Engineer: The starting design is a nanobody against a SPOR domain-containing protein from Limnohabitans sp. Bal53, with each chain numbered sequentially.

Target: MDSVAPAVSADPSRFDYPDDGRRRVIQVGVFVENSQARSLRQRLLRNGIATLVNVATVQGERSIRIRVGPFTKAAELQSKIDEIKAMGLDARVLTY

Starting nanobody: QVQLQESGGGLVQPGGSLRLSCSASGSLASMSEVGWYRQALGKQRELVANIDSDGRTNYIDSVKGRFTISRDNAKNMVYLQMNSLKPEDTAVYFCNAEKINRRNLGKSIGYWGQGTQVTVSS

Predicted complex (target, then binder):
Amino acid sequence: MDSVAPAVSADPSRFDYPDDGRRRVIQVGVFVENSQARSLRQRLLRNGIATLVNVATVQGERSIRIRVGPFTKAAELQSKIDEIKAMGLDARVLTY
Amino acid sequence: QVQLQESGGGLVQPGGSLRLSCSASGSLASMSEVGWYRQALGKQRELVANIDSDGRTNYIDSVKGRFTISRDNAKNMVYLQMNSLKPEDTAVYFCNAEKINRRNLGKSIGYWGQGTQVTVSS
């Protein structure tokens, strides 16, 4: 038995991101395209957080993927992570 | 609960090829995204490639043109074909799948495999 999920990288508020020139985006989540997801997008926009949205279909159900970015400077990334987390939302960082 | 199991890692010379496989114990079709990440010794885990439910793929710049991700939902398999391997590709490679969290908007559900070692030695 050796199934151990990586415990640490899913909480970006616990890490200092380096200024290494790499592109990073914040994934807020993937949601069923419904009134709750539309309200969430509206909250982000009202708080001045521009979003990148992709629409997809998962087993016949429309979904949207909400991301923020891209960022190349660690200070800007961290500031936006803090804003998103202050709204009670997940902020999963993807490094490209 | 979905369990992911990687296979296909190993030792290969620079310029060589490997094909990684990831077997899912549940429905891969229900996942909003699936992908491969890697973690080199002393470094943070980084995205390598992902593929969404509509088949759109994304790759990090350092692997574009060399690596190809694919998925077979009927067999619950995800693959990573790695060509033209370089020493800097040496890492543990992890399969990942993401599912929509219907109960807790704004929180994702992620599944990870145990990882498979890829070593590219000169």

How does it sit?

Analyst: The binder's CDR3 covers target V30, F31 and V32 and reaches D90 and R92. CDR2 hydrogen-bonds to the target's strand backbone at V55 and T57, while CDR1's E33 pairs with target R65 and R67. The framework rests on target L94 and Y96, with salt bridges to R22 and R23. Nothing is measured in a lab: structures and outcomes alike are computed.

Engineer: Does S108R, in CDR3, help, hurt or do neither?

Analyst: It hurts, by the prediction. The serine hydrogen-bonds to target D90. With arginine the complex has no reliable placement, so the contacts cannot say why. The baseline, our best design so far, stays.

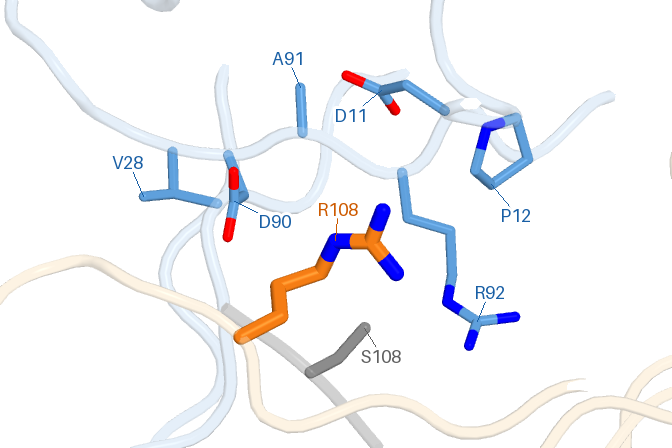
S108R near target D90 and R92, with the old side chain gray, the new one orange and target residues blue. Dashes in these pictures mark polar contacts in a single prediction; a bond that most other predictions lack is treated as absent in the text.

Engineer: What should I100Y, also in CDR3, do to target engagement?

Analyst: Probably weaken it greatly. The isoleucine lies against target V30, F31 and V32, and the tyrosine version finds no dependable pose. A large ring may not fit so close to that strand.

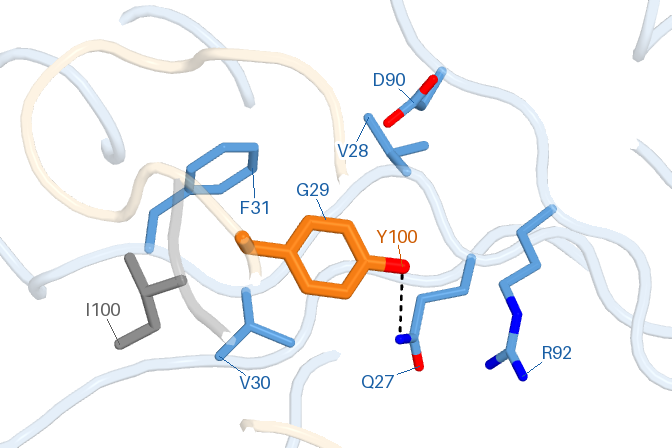
I100Y beside target V28, V30 and F31.

Engineer: True or false: D54Y, in CDR2, would outperform the baseline.

Analyst: False, it is predicted to underperform. Tyrosine keeps aspartate's contact with target A56 and its hydrogen bond to the T57 backbone. Elsewhere CDR3 trades contacts, binder S32 leaves target V30, and binder D61 loses target R23. The cost may be indirect.

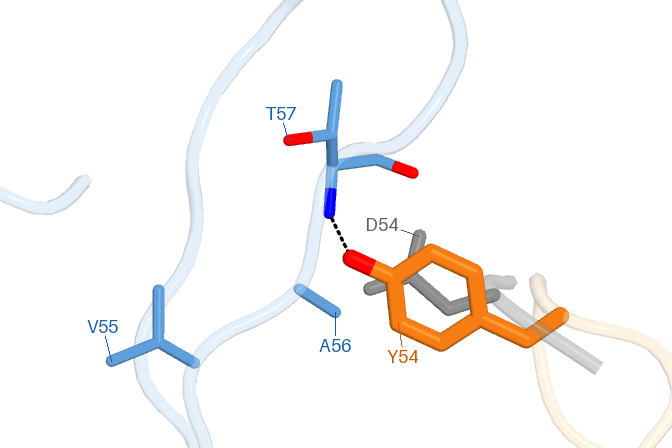
D54Y beside target V55, A56 and T57.

Engineer: What's the binding outcome of R56H in CDR2 with G106R in CDR3?

Analyst: A predicted reduction. Histidine drops the arginine's hydrogen bond to the target's V55 backbone. Binder R106 keeps glycine's backbone bond to target D90 and adds contact with G88. Losing the CDR2 bond is a plausible cause, but the edits aren't separated.

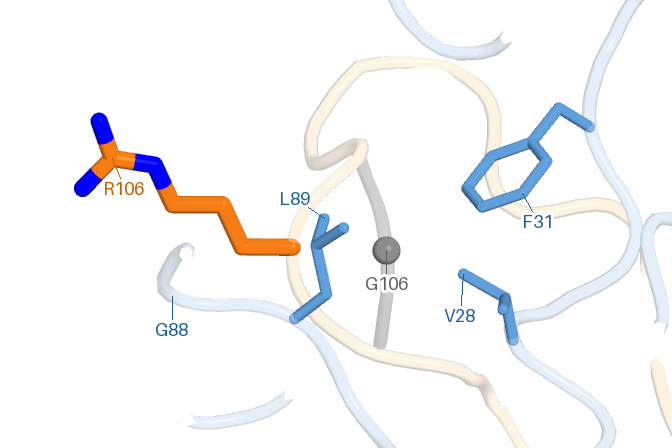
G106R near target F31, G88 and L89.

Engineer: How do you rate S32V, in CDR1?

Analyst: It helps in the model, and becomes the baseline. Serine touches target V30; valine reaches both V30 and V58, so a small hydrophobic group seems to suit the spot between these valines. The pose shifts: binder D61 gains a backbone bond to target Y96, and binder E98 pairs with target R65. The hydrogen bonds to target D90 and the bridge to R67 go.

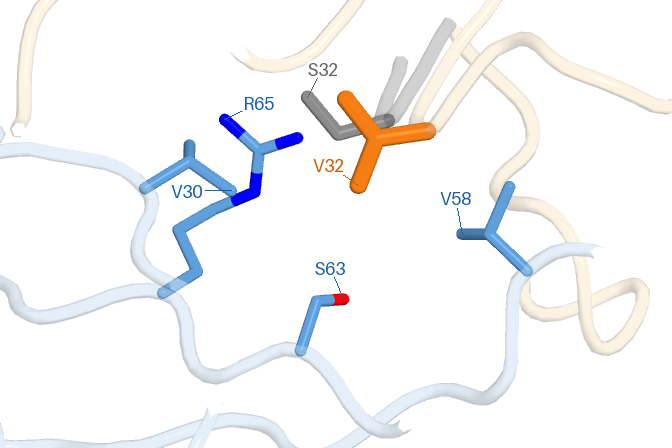
S32V among target V30, V58, S63 and R65.

Engineer: Predict the consequence of A29Q with M31I, both in CDR1.

Analyst: Probably much weaker engagement. Before and after, these positions only graze the target around V58 and Q59. But the pose moves, and binder D54 loses target A56 and the T57 backbone. The edits may reshape CDR1 and unseat neighbouring CDR2.

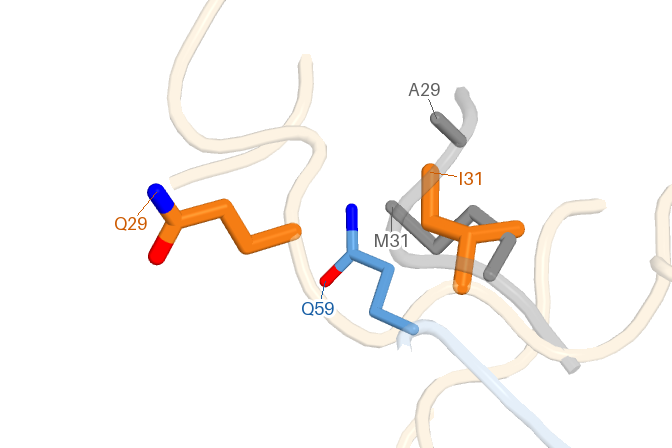
A29Q and M31I near target Q59, with the old binder laid onto the new pose.

Engineer: True or false: S30R in CDR1 with Y59S in CDR2 would beat the baseline.

Analyst: False, it should fall short. Binder position 30 still only brushes target V58 and Q59, and binder position 59 brushes target Y96. Binder S53 loses contact with target V58, but that explains little.

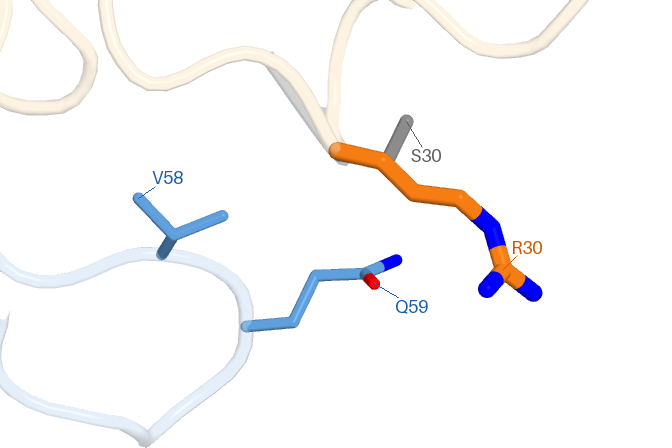
S30R near target V58 and Q59.

Engineer: What comes of Y59V in CDR2 with G106Y in CDR3?

Analyst: A large predicted reduction. Valine gives up a faint contact with target Y96. The new tyrosine reaches target L40 and L89, where glycine only skimmed the nearby strand. Yet the pose shifts, binder D61 loses target R23 and Y96, and binder E98 loses target R65. The added hydrophobic contact apparently cannot repay that, whichever edit causes the shift.

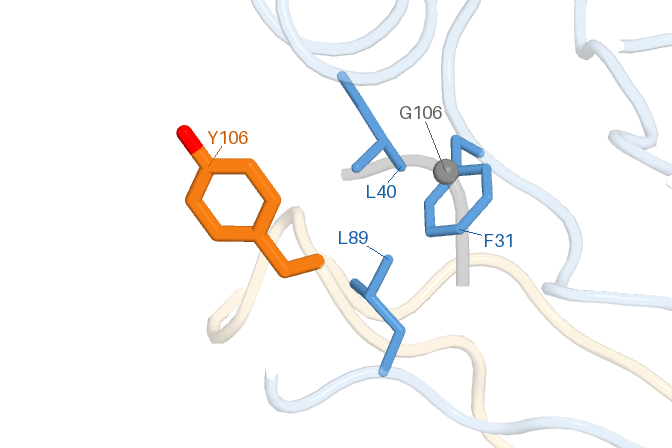
G106Y near target F31, L40 and L89, with the old binder laid onto the new pose.

Engineer: Rate N58D in CDR2 together with I100A in CDR3.

Analyst: The pair is predicted to help, and both edits enter the baseline. Asparagine hardly meets target Y96; aspartate hydrogen-bonds to it, lies against it and forms a salt bridge with target R67. Alanine keeps isoleucine's contacts with target V30 and V32 and adds F31, as the pose shifts and the framework settles on target L94. A smaller side chain may let CDR3 sit closer, which fits the tyrosine result, though neither edit has sole credit.

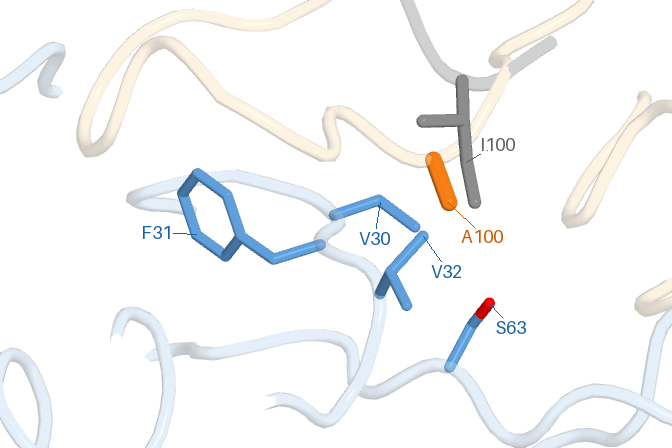
I100A beside target V30, F31, V32 and S63.

Engineer: How would S53V, in CDR2, affect engagement?

Analyst: Probably no change, so the baseline keeps serine. Its hydrogen bond to the target's T57 backbone gives way to valine's contact with target V58. That looks like an even trade of polar for hydrophobic contact.

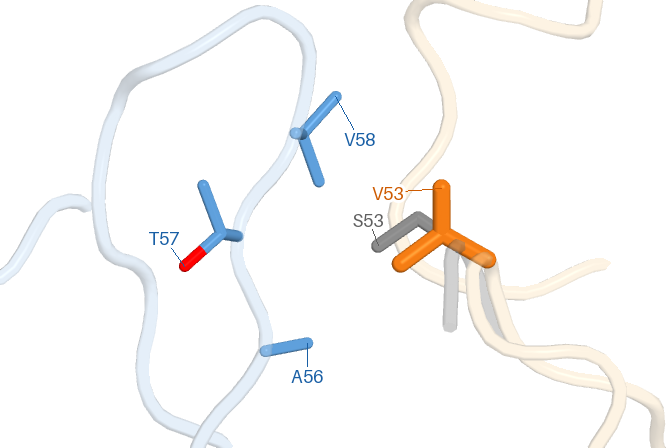
S53V beside target A56, T57 and V58.

Engineer: True or false: D58N in CDR2 with L105D in CDR3 would do better than the baseline.

Analyst: False, it is predicted to do far worse. Restoring asparagine removes the salt bridge to target R67 and the contacts with Y96, and binder D61 loses target R23. Binder position 105 has no stable contact either way. This suggests the charge at binder position 58 matters, although L105D could share the blame.

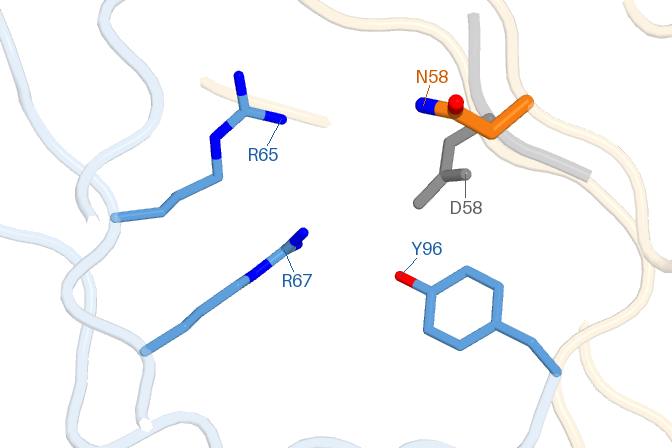
D58N near target R65, R67 and Y96.

Engineer: What's the binding outcome of S108R with G110E, both in CDR3?

Analyst: A predicted improvement, and both are carried forward. Serine's backbone bond to target D90 gives way to an arginine salt bridge. Where glycine had no lasting contact, E110 pairs with target R92, replacing binder E98. Binder L105 also settles on target F31 and L40. S108R alone hurt the starting design. Here the glutamate may offset the repulsion between binder R108 and target R92, but the baseline has changed too.

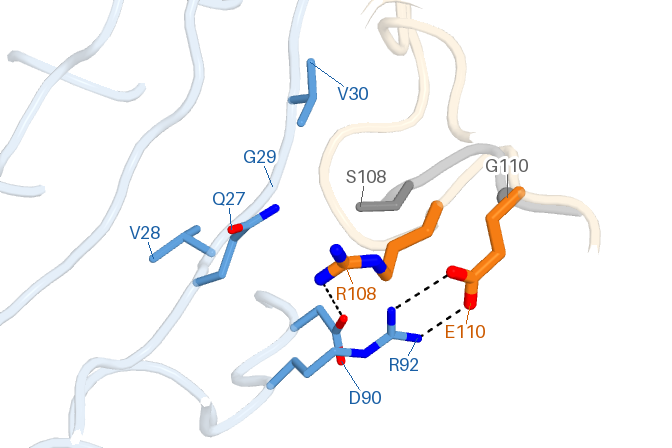
S108R and G110E near target V30, D90 and R92.

Engineer: D54L in CDR2 with E110D in CDR3: helpful, harmful or neutral?

Analyst: Harmful, in the prediction. Leucine still touches target A56 but loses the hydrogen bond to the T57 backbone, which its side chain cannot supply. The shorter D110 keeps the bridge to target R92. That points toward D54L without isolating it.

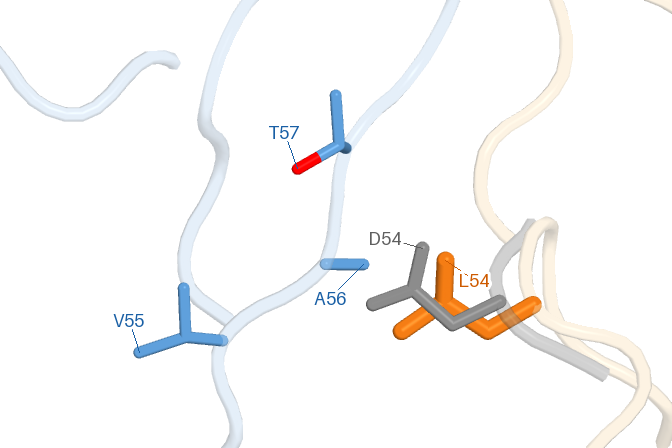
D54L beside target V55, A56 and T57.

Engineer: Predict the effect of S53M with D54V, both in CDR2.

Analyst: Probably far weaker engagement. Both hydrogen bonds to the target's T57 backbone vanish. Methionine touches target A56 instead of V58, and valine scarcely reaches A56. Binder D58 and D61 lose their salt bridges too. Since S53V alone was tolerated, this exposed backbone may need at least one polar partner.

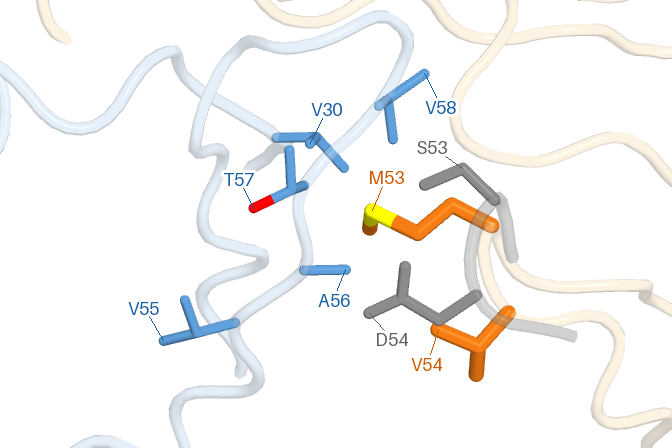
S53M and D54V beside target V55, A56, T57 and V58.

Engineer: True or false: L105W, in CDR3, would outperform the baseline.

Analyst: False, the two are predicted to tie, and leucine stays. It nestles against target F31, Q36 and L40, whereas tryptophan only skims Q36. Binder N104 picks up hydrogen bonds to target Q36, which may compensate.

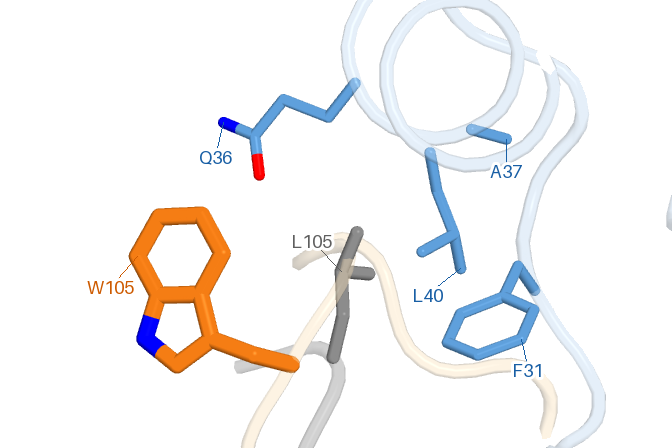
L105W near target F31, Q36, A37 and L40.

Engineer: What comes of D54Y in CDR2 with N101D in CDR3?

Analyst: A predicted reduction. Tyrosine keeps aspartate's contacts and adds more with target T57. D101 retains asparagine's backbone bonds to target V30 and V32, but binder L105 loses target F31, Q36 and L40. D54Y also hurt alone, so keeping the T57 bond seems insufficient; size or charge may matter too.

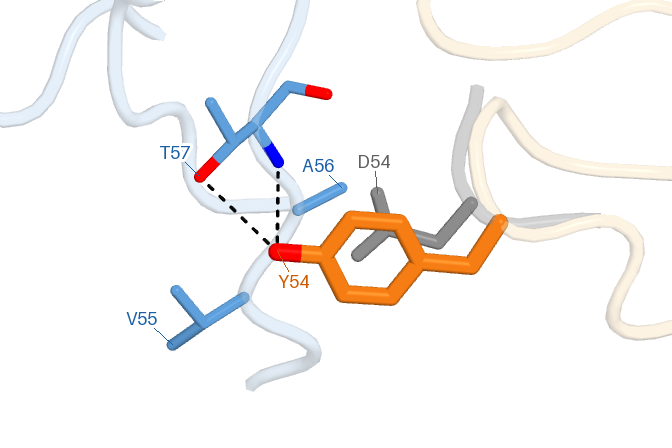
D54Y beside target V55, A56 and T57.

Engineer: Which design is best overall?

Analyst: The baseline carrying S32V, N58D, I100A, S108R and G110E. It is predicted to bind far better than the start, with a confidently modelled interface.

Final nanobody: QVQLQESGGGLVQPGGSLRLSCSASGSLASMVEVGWYRQALGKQRELVANIDSDGRTDYIDSVKGRFTISRDNAKNMVYLQMNSLKPEDTAVYFCNAEKANRRNLGKRIEYWGQGTQVTVSS

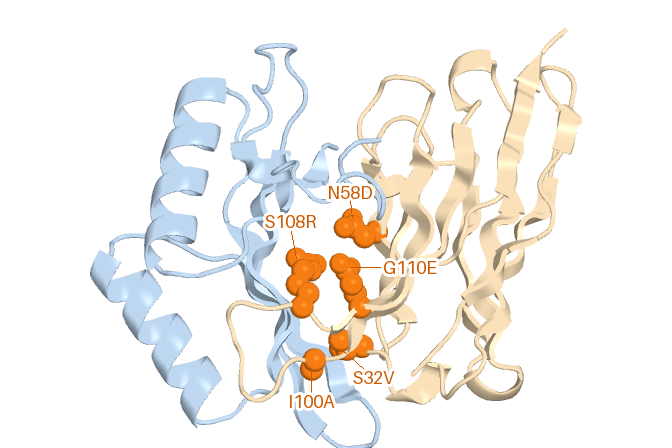
The final complex, target pale blue and binder pale orange, with side chains that differ from the start as orange spheres.

Engineer: So what does this target want from a binder?

Analyst: The predictions favor compact hydrophobic side chains over the target's V30 to V32 stretch: valine at binder position 32 and alanine at 100, with N101 pairing backbone to backbone. Along the target's V55 to T57 strand they favor polar partners, namely binder D54 and R56, while position 53 accepts serine or valine.

They also favor matched charges. Binder D58 meets target R67 and Y96, while binder E33, E46 and D61 meet target R65, R22 and R23. Binder R108 and E110 together face target D90 and R92. Framework L47 and I60 cover the target's end around Y96.

The predictions argue against a bulky ring at binder position 100, replacing D54, or removing the charge from D58. Variants enlarging G106 or altering CDR1 positions 29 to 31 also fare worse, though those edits only appear in pairs. A new local contact often comes at the expense of others across the interface.